# Designing a minibinder against bacterial uroporphyrinogen-III synthase

The binder covers a broad surface of uroporphyrinogen-III synthase, made largely of loops and neighbouring helix ends, where arginines, serines and exposed backbone lie among hydrophobic side chains.

Target sequence: MNPSLNGLTVLVTRPEHQAGPLCQLIAQHDGYAIRCPALVIGEPQNWTPALAVLDRLDRYDLAIFTSANAVDRAMPLIQQRGGIPPRLEITAIGKATAQALARYGINPSVQPAQGFTSETLLALLRFQPEVVNSQAMVIVRGEGGRGLLAETLSARGAHVDHAEVYRRKQPTTDLSALLERWQRGQIGAVVVASGESLLNLFDMLGAAGQDYLRETPLIVVSGRIQHLAAAQGCRRILIAQEASDDAILTALLHLTTPFSSSVRYTT

The starting binder is a helical protein of 82 residues: MSEESKKLIEYYLDDFEEYAIGNYSLDDFFNEVLSDLSKEDMEEFKKQLKEILGPSYESLRERLKEKGEEDALEFLESIKKS

This is the structural model for those sequences.
Amino acid sequence: MNPSLNGLTVLVTRPEHQAGPLCQLIAQHDGYAIRCPALVIGEPQNWTPALAVLDRLDRYDLAIFTSANAVDRAMPLIQQRGGIPPRLEITAIGKATAQALARYGINPSVQPAQGFTSETLLALLRFQPEVVNSQAMVIVRGEGGRGLLAETLSARGAHVDHAEVYRRKQPTTDLSALLERWQRGQIGAVVVASGESLLNLFDMLGAAGQDYLRETPLIVVSGRIQHLAAAQGCRRILIAQEASDDAILTALLHLTTPFSSSVRYTT
Amino acid sequence: MSEESKKLIEYYLDDFEEYAIGNYSLDDFFNEVLSDLSKEDMEEFKKQLKEILGPSYESLRERLKEKGEEDALEFLESIKKS
Repeated sequence: MNPSLNGLTVLVTRPEHQAGPLCQLIAQHDGYAIRCPALVIGEPQNWTPALAVLDRLDRYDLAIFTSANAVDRAMPLIQQRGGIPPRLEITAIGKATAQALARYGINPSVQPAQGFTSETLLALLRFQPEVVNSQAMVIVRGEGGRGLLAETLSARGAHVDHAEVYRRKQPTTDLSALLERWQRGQIGAVVVASGESLLNLFDMLGAAGQDYLRETPLIVVSGRIQHLAAAQGCRRILIAQEASDDAILTALLHLTTPFSSSVRYTT
Repeated sequence: MSEESKKLIEYYLDDFEEYAIGNYSLDDFFNEVLSDLSKEDMEEFKKQLKEILGPSYESLRERLKEKGEEDALEFLESIKKS
């Protein structure tokens, strides 16, 4: 006998490209998933510094790409500007990043090693002080804080710039239709898989929506998210047994069993 | 280890669980966020992650393999060998 969600409507807050498997599991068990992404990968807050670097790529000795997203966001702009300068060396952190560069016909000149960290990369002969002193380097990455890589290369005498070419951001979705359904009691559970998504969802919902969320069963995947949700005033928090779609489904099924009144929420 | 490092490692351990279910690429998380830890912080992160994963290690490993998260998988296997 296949367990049933009995028509439970579930708000799924994952990025759109990652929501499909969970939504399919919910549908397969007689539930209804509503997709409301609370996080997207989007453009940087300010393109001007990154574009200034990309306009002058011929002035650099080395570009270090730190993620596949950084490659996919930067390479169209680089190609629009005439492509990778012939003398620019390319390094990729990790195989996924190198594979992304390969899709653009670029092979990194510094070979990736297994288990690349900033420390492991910085140990290579290419990155020793006598090699990098007075060199100009650019790190192509997502928005973020300063890192060990940039600080160490600068301490070794390199001139390091950043090209921040994407960020994690909150969507600007119009939620008025969702809020109307929520007001009518038509949202039976919410699934949140990250602290960032939880906080973004609170910001997106506004005052009325926040009250609805606080009173709606909330499925989370860790104690850190549970504590964050409790701090936001959520009253009905259920923690999945592990961070997986099957465990999330199991938690959702507990809401719709004949003994759902025995479900213990944590706060 | 400093109090700042301790808090940072705890934050990333909590964040790892969120990333494991696919908020976005674990490869990018490992390559962009974790790769930039100091040697000391990275070894402590690996030690504590190994303890937290315990019996869940193989389940996560198979999910990463299925999803094609090759850099994350390589990192996870380095934890088992350490």

Every structure and outcome here comes from computer modelling, with no experimental confirmation. Each variant mutates the binder and is compared with the parent sequence, meaning the best design up to that point.

## Polar contacts and the loop after helix 1

The first variant changes aspartate 36 to leucine, in the loop after helix 2. The aspartate rests against target Gly147 and hydrogen-bonds to the backbone of Leu148. This mutation is predicted to diminish binding and is dropped. No reliable pose emerges, but a plausible explanation is that leucine, though similar in shape, cannot accept a hydrogen bond from a backbone NH.

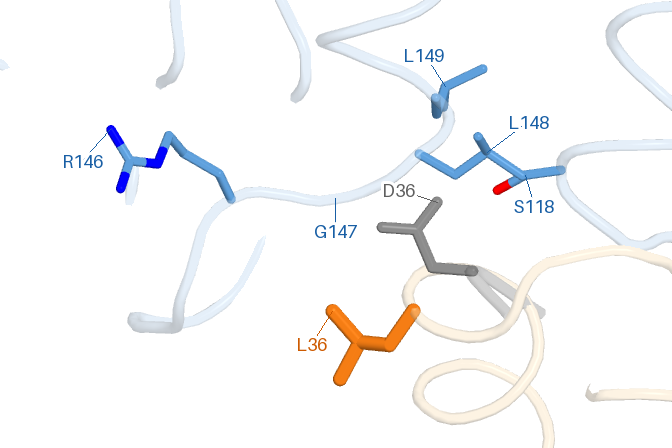
Aspartate 36 to leucine, overlaid on the parent pose near target Gly147 and Leu148, with the old side chain gray, the new one orange and target residues blue. In every panel, a dashed line is a polar contact in that particular model; only those that persist from model to model count as bonds in the text.

Next comes glutamate 18 to serine, in helix 1, where the glutamate lies against target Ser194. Predicted binding stays about level, so the parent is kept. Serine only grazes target Ala193 and Ser194, and binder Leu8 picks up target Gly145. The glutamate seems to contribute little in this pose.

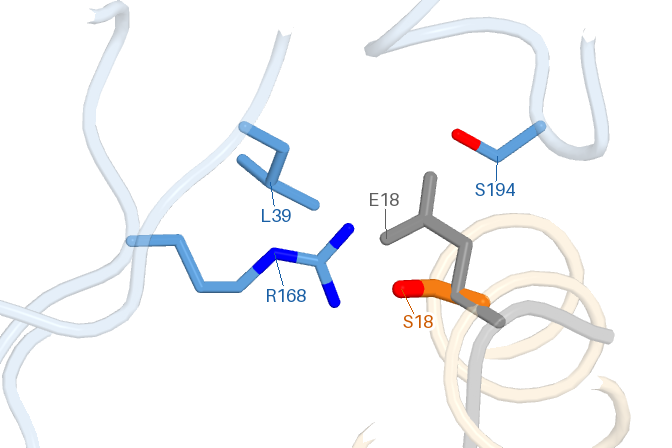
Glutamate 18 to serine near target Leu39, Arg168 and Ser194, with the old binder overlaid on the new pose.

In the loop after helix 1, asparagine 23 to serine is paired with tyrosine 24 to aspartate. The asparagine brushes target Gln18, while the tyrosine packs against Ile41. No real change in binding is predicted, and neither mutation stays. Asp24 hydrogen-bonds to target His17 and Gln18, and Ser23 skims His17 and Pro21, so new polar contacts may offset the lost ring packing.

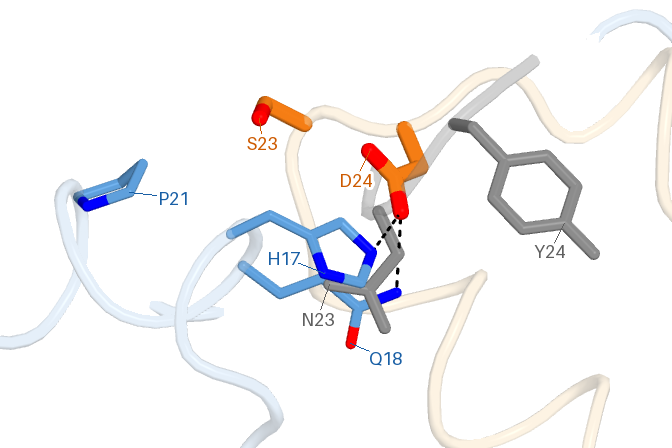
Asparagine 23 to serine and tyrosine 24 to aspartate near target His17, Gln18 and Pro21, with the old binder overlaid on the new pose.

Another variant combines isoleucine 21 to alanine with tyrosine 24 to leucine. Ile21 ends helix 1 against target Val221 and Ala243, and Tyr24 meets target Ile41. Again binding is predicted to hold steady, and the parent stands. Ala21 makes a backbone hydrogen bond to target Arg14, while Leu24 hardly reaches His17 and Gln18. Evidently the starting pose can do without this bulk.

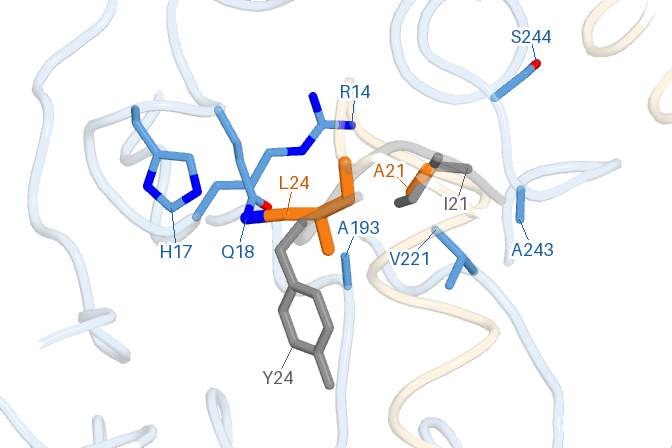
Isoleucine 21 to alanine and tyrosine 24 to leucine, with target Arg14, His17, Gln18, Val221 and Ala243.

In helix 5, glutamate 74 to leucine replaces a residue that hydrogen-bonds to the backbone of target Gly115. The predicted effect on binding is neutral, and the glutamate remains. Leucine makes only glancing contact with target Phe116, suggesting that the original bond is dispensable here.

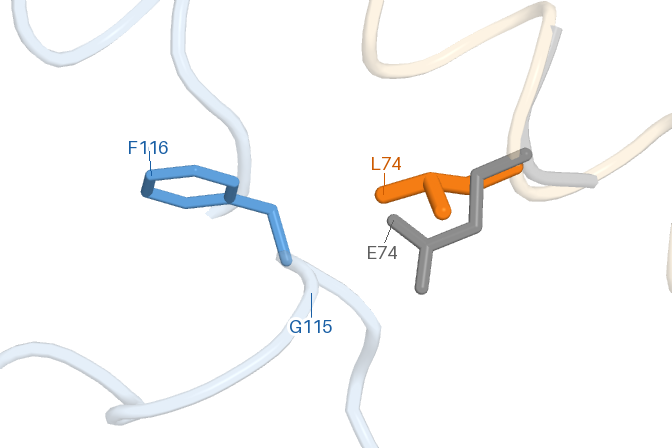
Glutamate 74 to leucine beside target Gly115 and Phe116, with the old binder overlaid on the new pose.

## The end of helix 1 and its surroundings

Glutamate 17 to asparagine comes together with isoleucine 21 to valine. The glutamate barely reaches target Val221 and Ser222, and the isoleucine sits on Val221 and Ala243. The pair is predicted to boost binding greatly and becomes the parent sequence. Asn17 now packs against target Val221, and Val21 against Ala193 and Ala243. Binder Asn23, itself unchanged, gains a hydrogen bond to target Arg14 and packs on Arg14 and Pro15. Shorter side chains may let the helix and loop settle closer, although neither mutation can be credited alone.

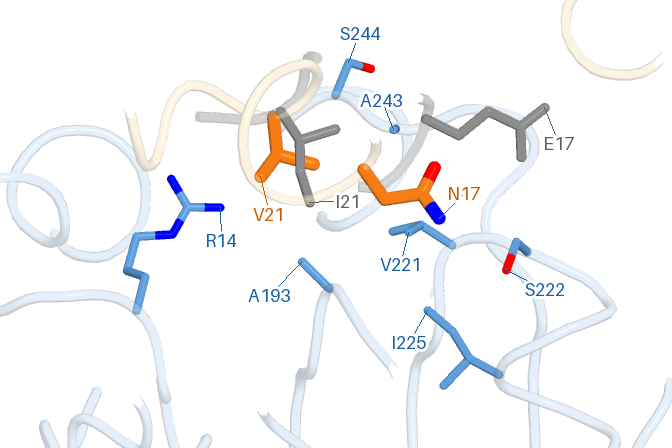
Glutamate 17 to asparagine and isoleucine 21 to valine, among target Arg14, Ala193, Val221 and Ala243.

The following variant changes valine 21 to phenylalanine and glutamate 44 to tyrosine. Val21 touches target Ala193 and Ala243, whereas Glu44, in helix 3, has no lasting target contact. Together they are predicted to diminish binding sharply, and both are discarded. Phe21 packs on target Arg14 and Ala243, and binder Arg63 loses its bond to the Ala243 backbone. Tyr44 makes no lasting contact either, so crowding by Phe21 is the likelier cause, though it is not isolated.

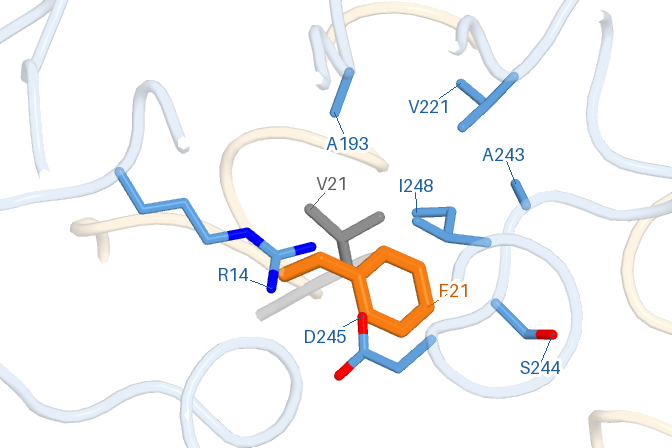
Valine 21 to phenylalanine, with target Arg14, Ala193, Val221 and Ala243.

Asparagine 23 to aspartate is then combined with asparagine 31 to tyrosine. Asn23 engages target Arg14 and Pro15, while Asn31, in helix 2, packs on target Ile93 and hydrogen-bonds to Thr97 and the Gly94 backbone. A large drop in binding is predicted, so both asparagines stay. Despite its complementary charge, Asp23 has no steady hold on Arg14. Tyr31 packs against target Ile93, Gly94 and Phe116 without the old hydrogen bonds, and binder Tyr24 slips off Pro15 and Ile41. Either mutation could have unseated the loop.

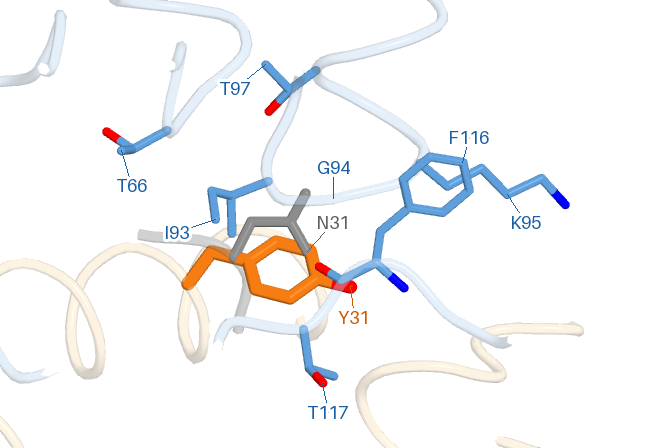
Asparagine 31 to tyrosine, with target Ile93, Gly94, Thr97 and Phe116.

Glycine 22 to glutamine alters the start of the loop, which here just brushes target Gln18. This single mutation is predicted to diminish binding severely and is not kept. The model finds no dependable pose. Glycine can adopt backbone angles that are unfavorable for other residues, and the turn out of helix 1 may need them.

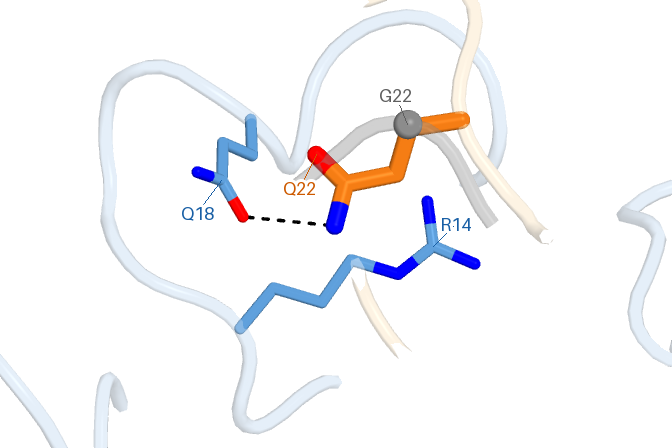
Glycine 22 to glutamine, near target Arg14 and Gln18.

## Around target Phe116 and Ile41

At the end of helix 2, serine 35 to phenylalanine replaces a residue whose backbone hydrogen-bonds to target Ser118. Binding is predicted to be essentially unchanged, and serine is retained. The ring packs against target Ile93, Phe116, Thr117, Ser118 and Leu121, and the backbone bond survives. However, binder Asp41 loses a salt bridge to target Arg146, and such shifts may cancel the extra packing.

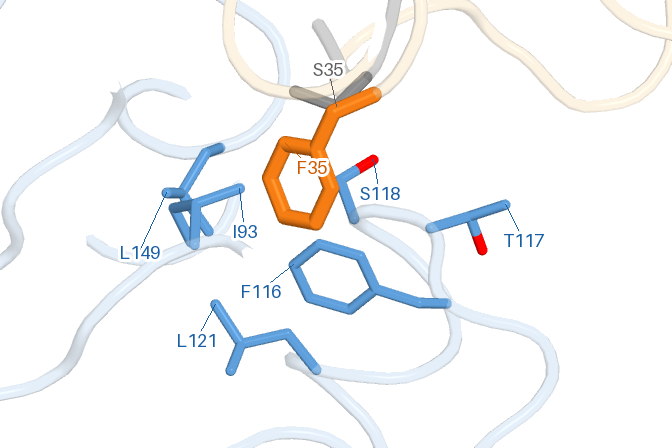
Serine 35 to phenylalanine, among target Ile93, Phe116, Ser118 and Leu121.

Tyrosine 24 to phenylalanine removes only a hydroxyl. In this parent, the tyrosine packs on target Pro15, Leu39 and Ile41 and hydrogen-bonds to the Leu39 backbone. The mutation is predicted to boost binding and joins the parent sequence. Phenylalanine keeps the same packing partners, and binder Asp36 gains contact with target Arg146. Perhaps burying the hydroxyl in this hydrophobic patch costs more than its hydrogen bond repays.

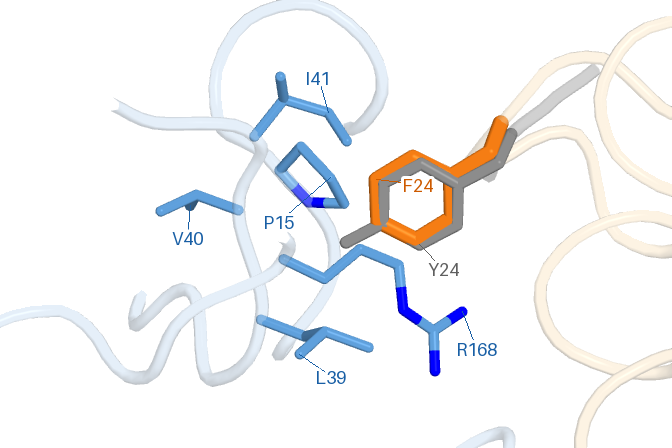
Tyrosine 24 to phenylalanine, with target Pro15, Leu39 and Ile41.

Leucine 34 to phenylalanine enlarges a helix 2 residue with no persistent target contact. The model predicts diminished binding, so leucine stays. Phe34 reaches target Phe116, but binder Glu32 loses its hydrogen bond to target Thr66 and its packing on Arg141, and binder Tyr11 lets go of target Glu196. The ring may nudge the binder away from these polar partners.

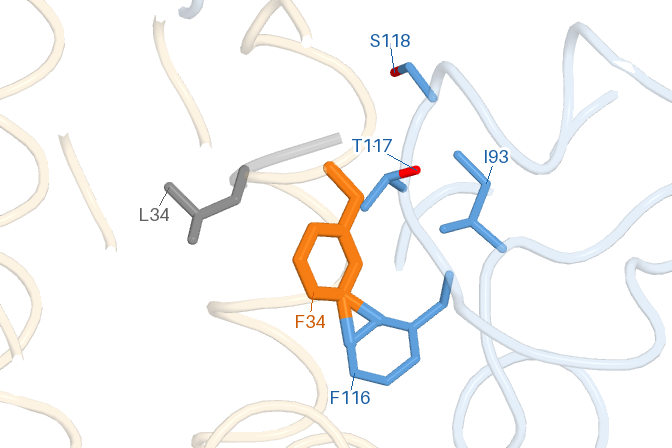
Leucine 34 to phenylalanine near target Ile93 and Phe116, with the old binder overlaid on the new pose.

Serine 78 to glutamate changes a helix 5 position that also lacks steady contact with the target. Predicted binding hardly moves, and the parent is unchanged. The glutamate finds no partner either, as fits a site outside the interface, although binder Asp36 loosens its hold on target Gly145 and Arg146.

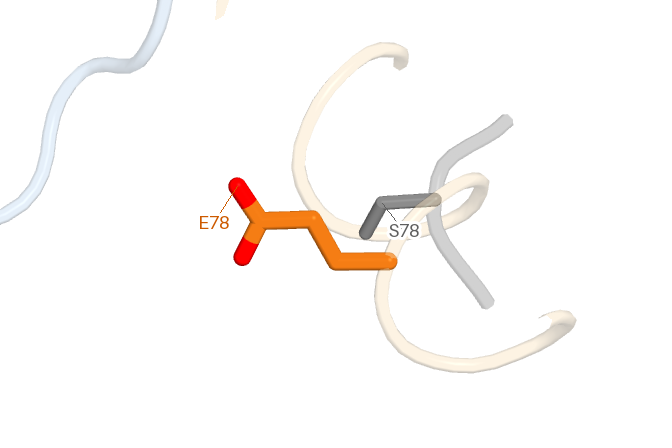
Serine 78 to glutamate, with no target residue close enough to be drawn.

## Beside target Ser194 and Arg14

Glutamate 18 to methionine is paired with asparagine 23 to arginine. By now Glu18 hydrogen-bonds to target Ser194 and Ser197 and packs on Leu39, Ala193 and Ser194, while Asn23 holds target Arg14 and Pro15. This variant is predicted to diminish binding greatly and is set aside. Met18 keeps some packing and makes a backbone bond with target Ala193, but loses the bonds to the serines. Arg23 moves to target Gln18 and Pro21, possibly repelled by Arg14. Either loss could be responsible.

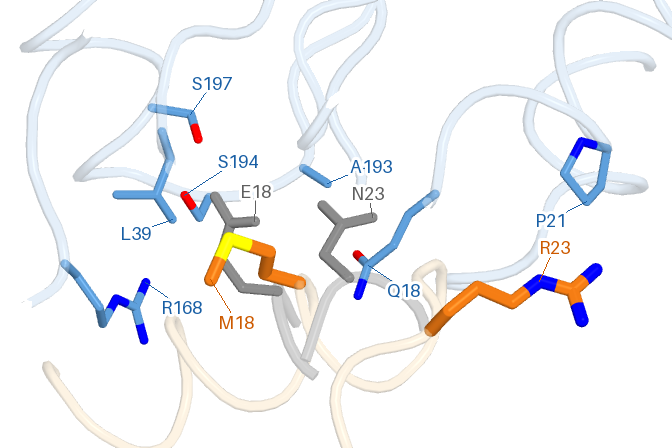
Glutamate 18 to methionine and asparagine 23 to arginine, with target Gln18, Pro21, Leu39, Ser194 and Ser197.

Glycine 22 to serine accompanies asparagine 23 to lysine, replacing a faint contact with target Gln18 and the hold on Arg14 and Pro15. Predicted binding falls steeply, and the parent is kept. There is no trustworthy pose to inspect. Losing the glycine could be enough, as with glutamine earlier, and lysine would also bring positive charge near target Arg14.

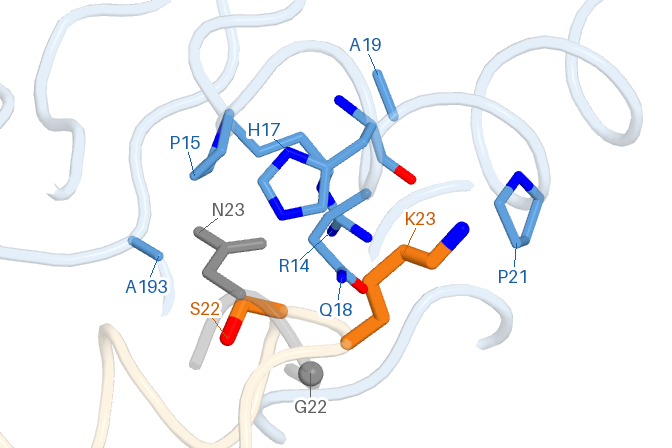
Glycine 22 to serine and asparagine 23 to lysine, overlaid on the parent pose near target Arg14, Pro15 and Gln18.

## What this target wants from a binder

The best design carries glutamate 17 to asparagine, isoleucine 21 to valine and tyrosine 24 to phenylalanine. It is predicted to bind far better than the start, with a confidently modelled interface.

Its sequence is: MSEESKKLIEYYLDDFNEYAVGNFSLDDFFNEVLSDLSKEDMEEFKKQLKEILGPSYESLRERLKEKGEEDALEFLESIKKS

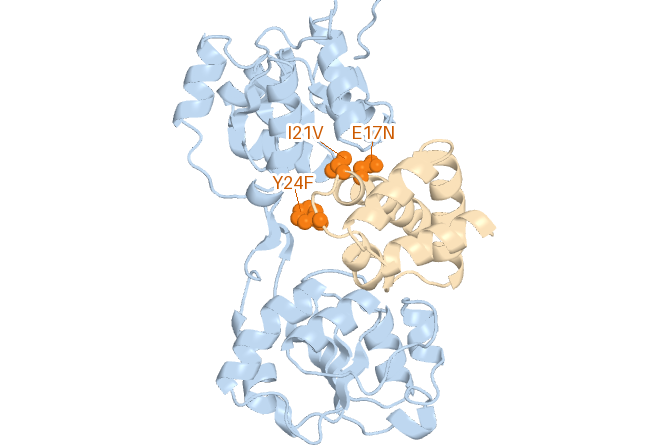
The whole final complex, with the target pale blue, the binder pale orange and side chains that differ from the start as orange spheres.

The predictions favor compact side chains at binder positions 17 and 21, against target Val221, Ala193 and Ala243. They favor glycine at 22, a neutral asparagine at 23 for target Arg14, and phenylalanine at 24 for target Pro15, Leu39 and Ile41. Positions 23 and 24 tolerate substitution in the starting design, so these preferences appear to depend on how the loop is seated.

Acidic residues carry much of the remaining modelled interface. Binder Asp36 pairs with target Arg141 and the backbone from Arg146 to Leu148, while binder Glu18 bonds to target Ser194 and Ser197. Binder Asp14, Asp28, Glu32 and Asp71 also make polar contacts, but are never mutated here.

The predictions argue against replacing binder Gly22, making position 36 hydrophobic or putting phenylalanine at 34. Charge at 23 and aromatic rings at 21 or 31 also look unfavorable, though each is seen only alongside another mutation. Added hydrophobic contact with target Phe116 brings no predicted gain in any variant that tries it.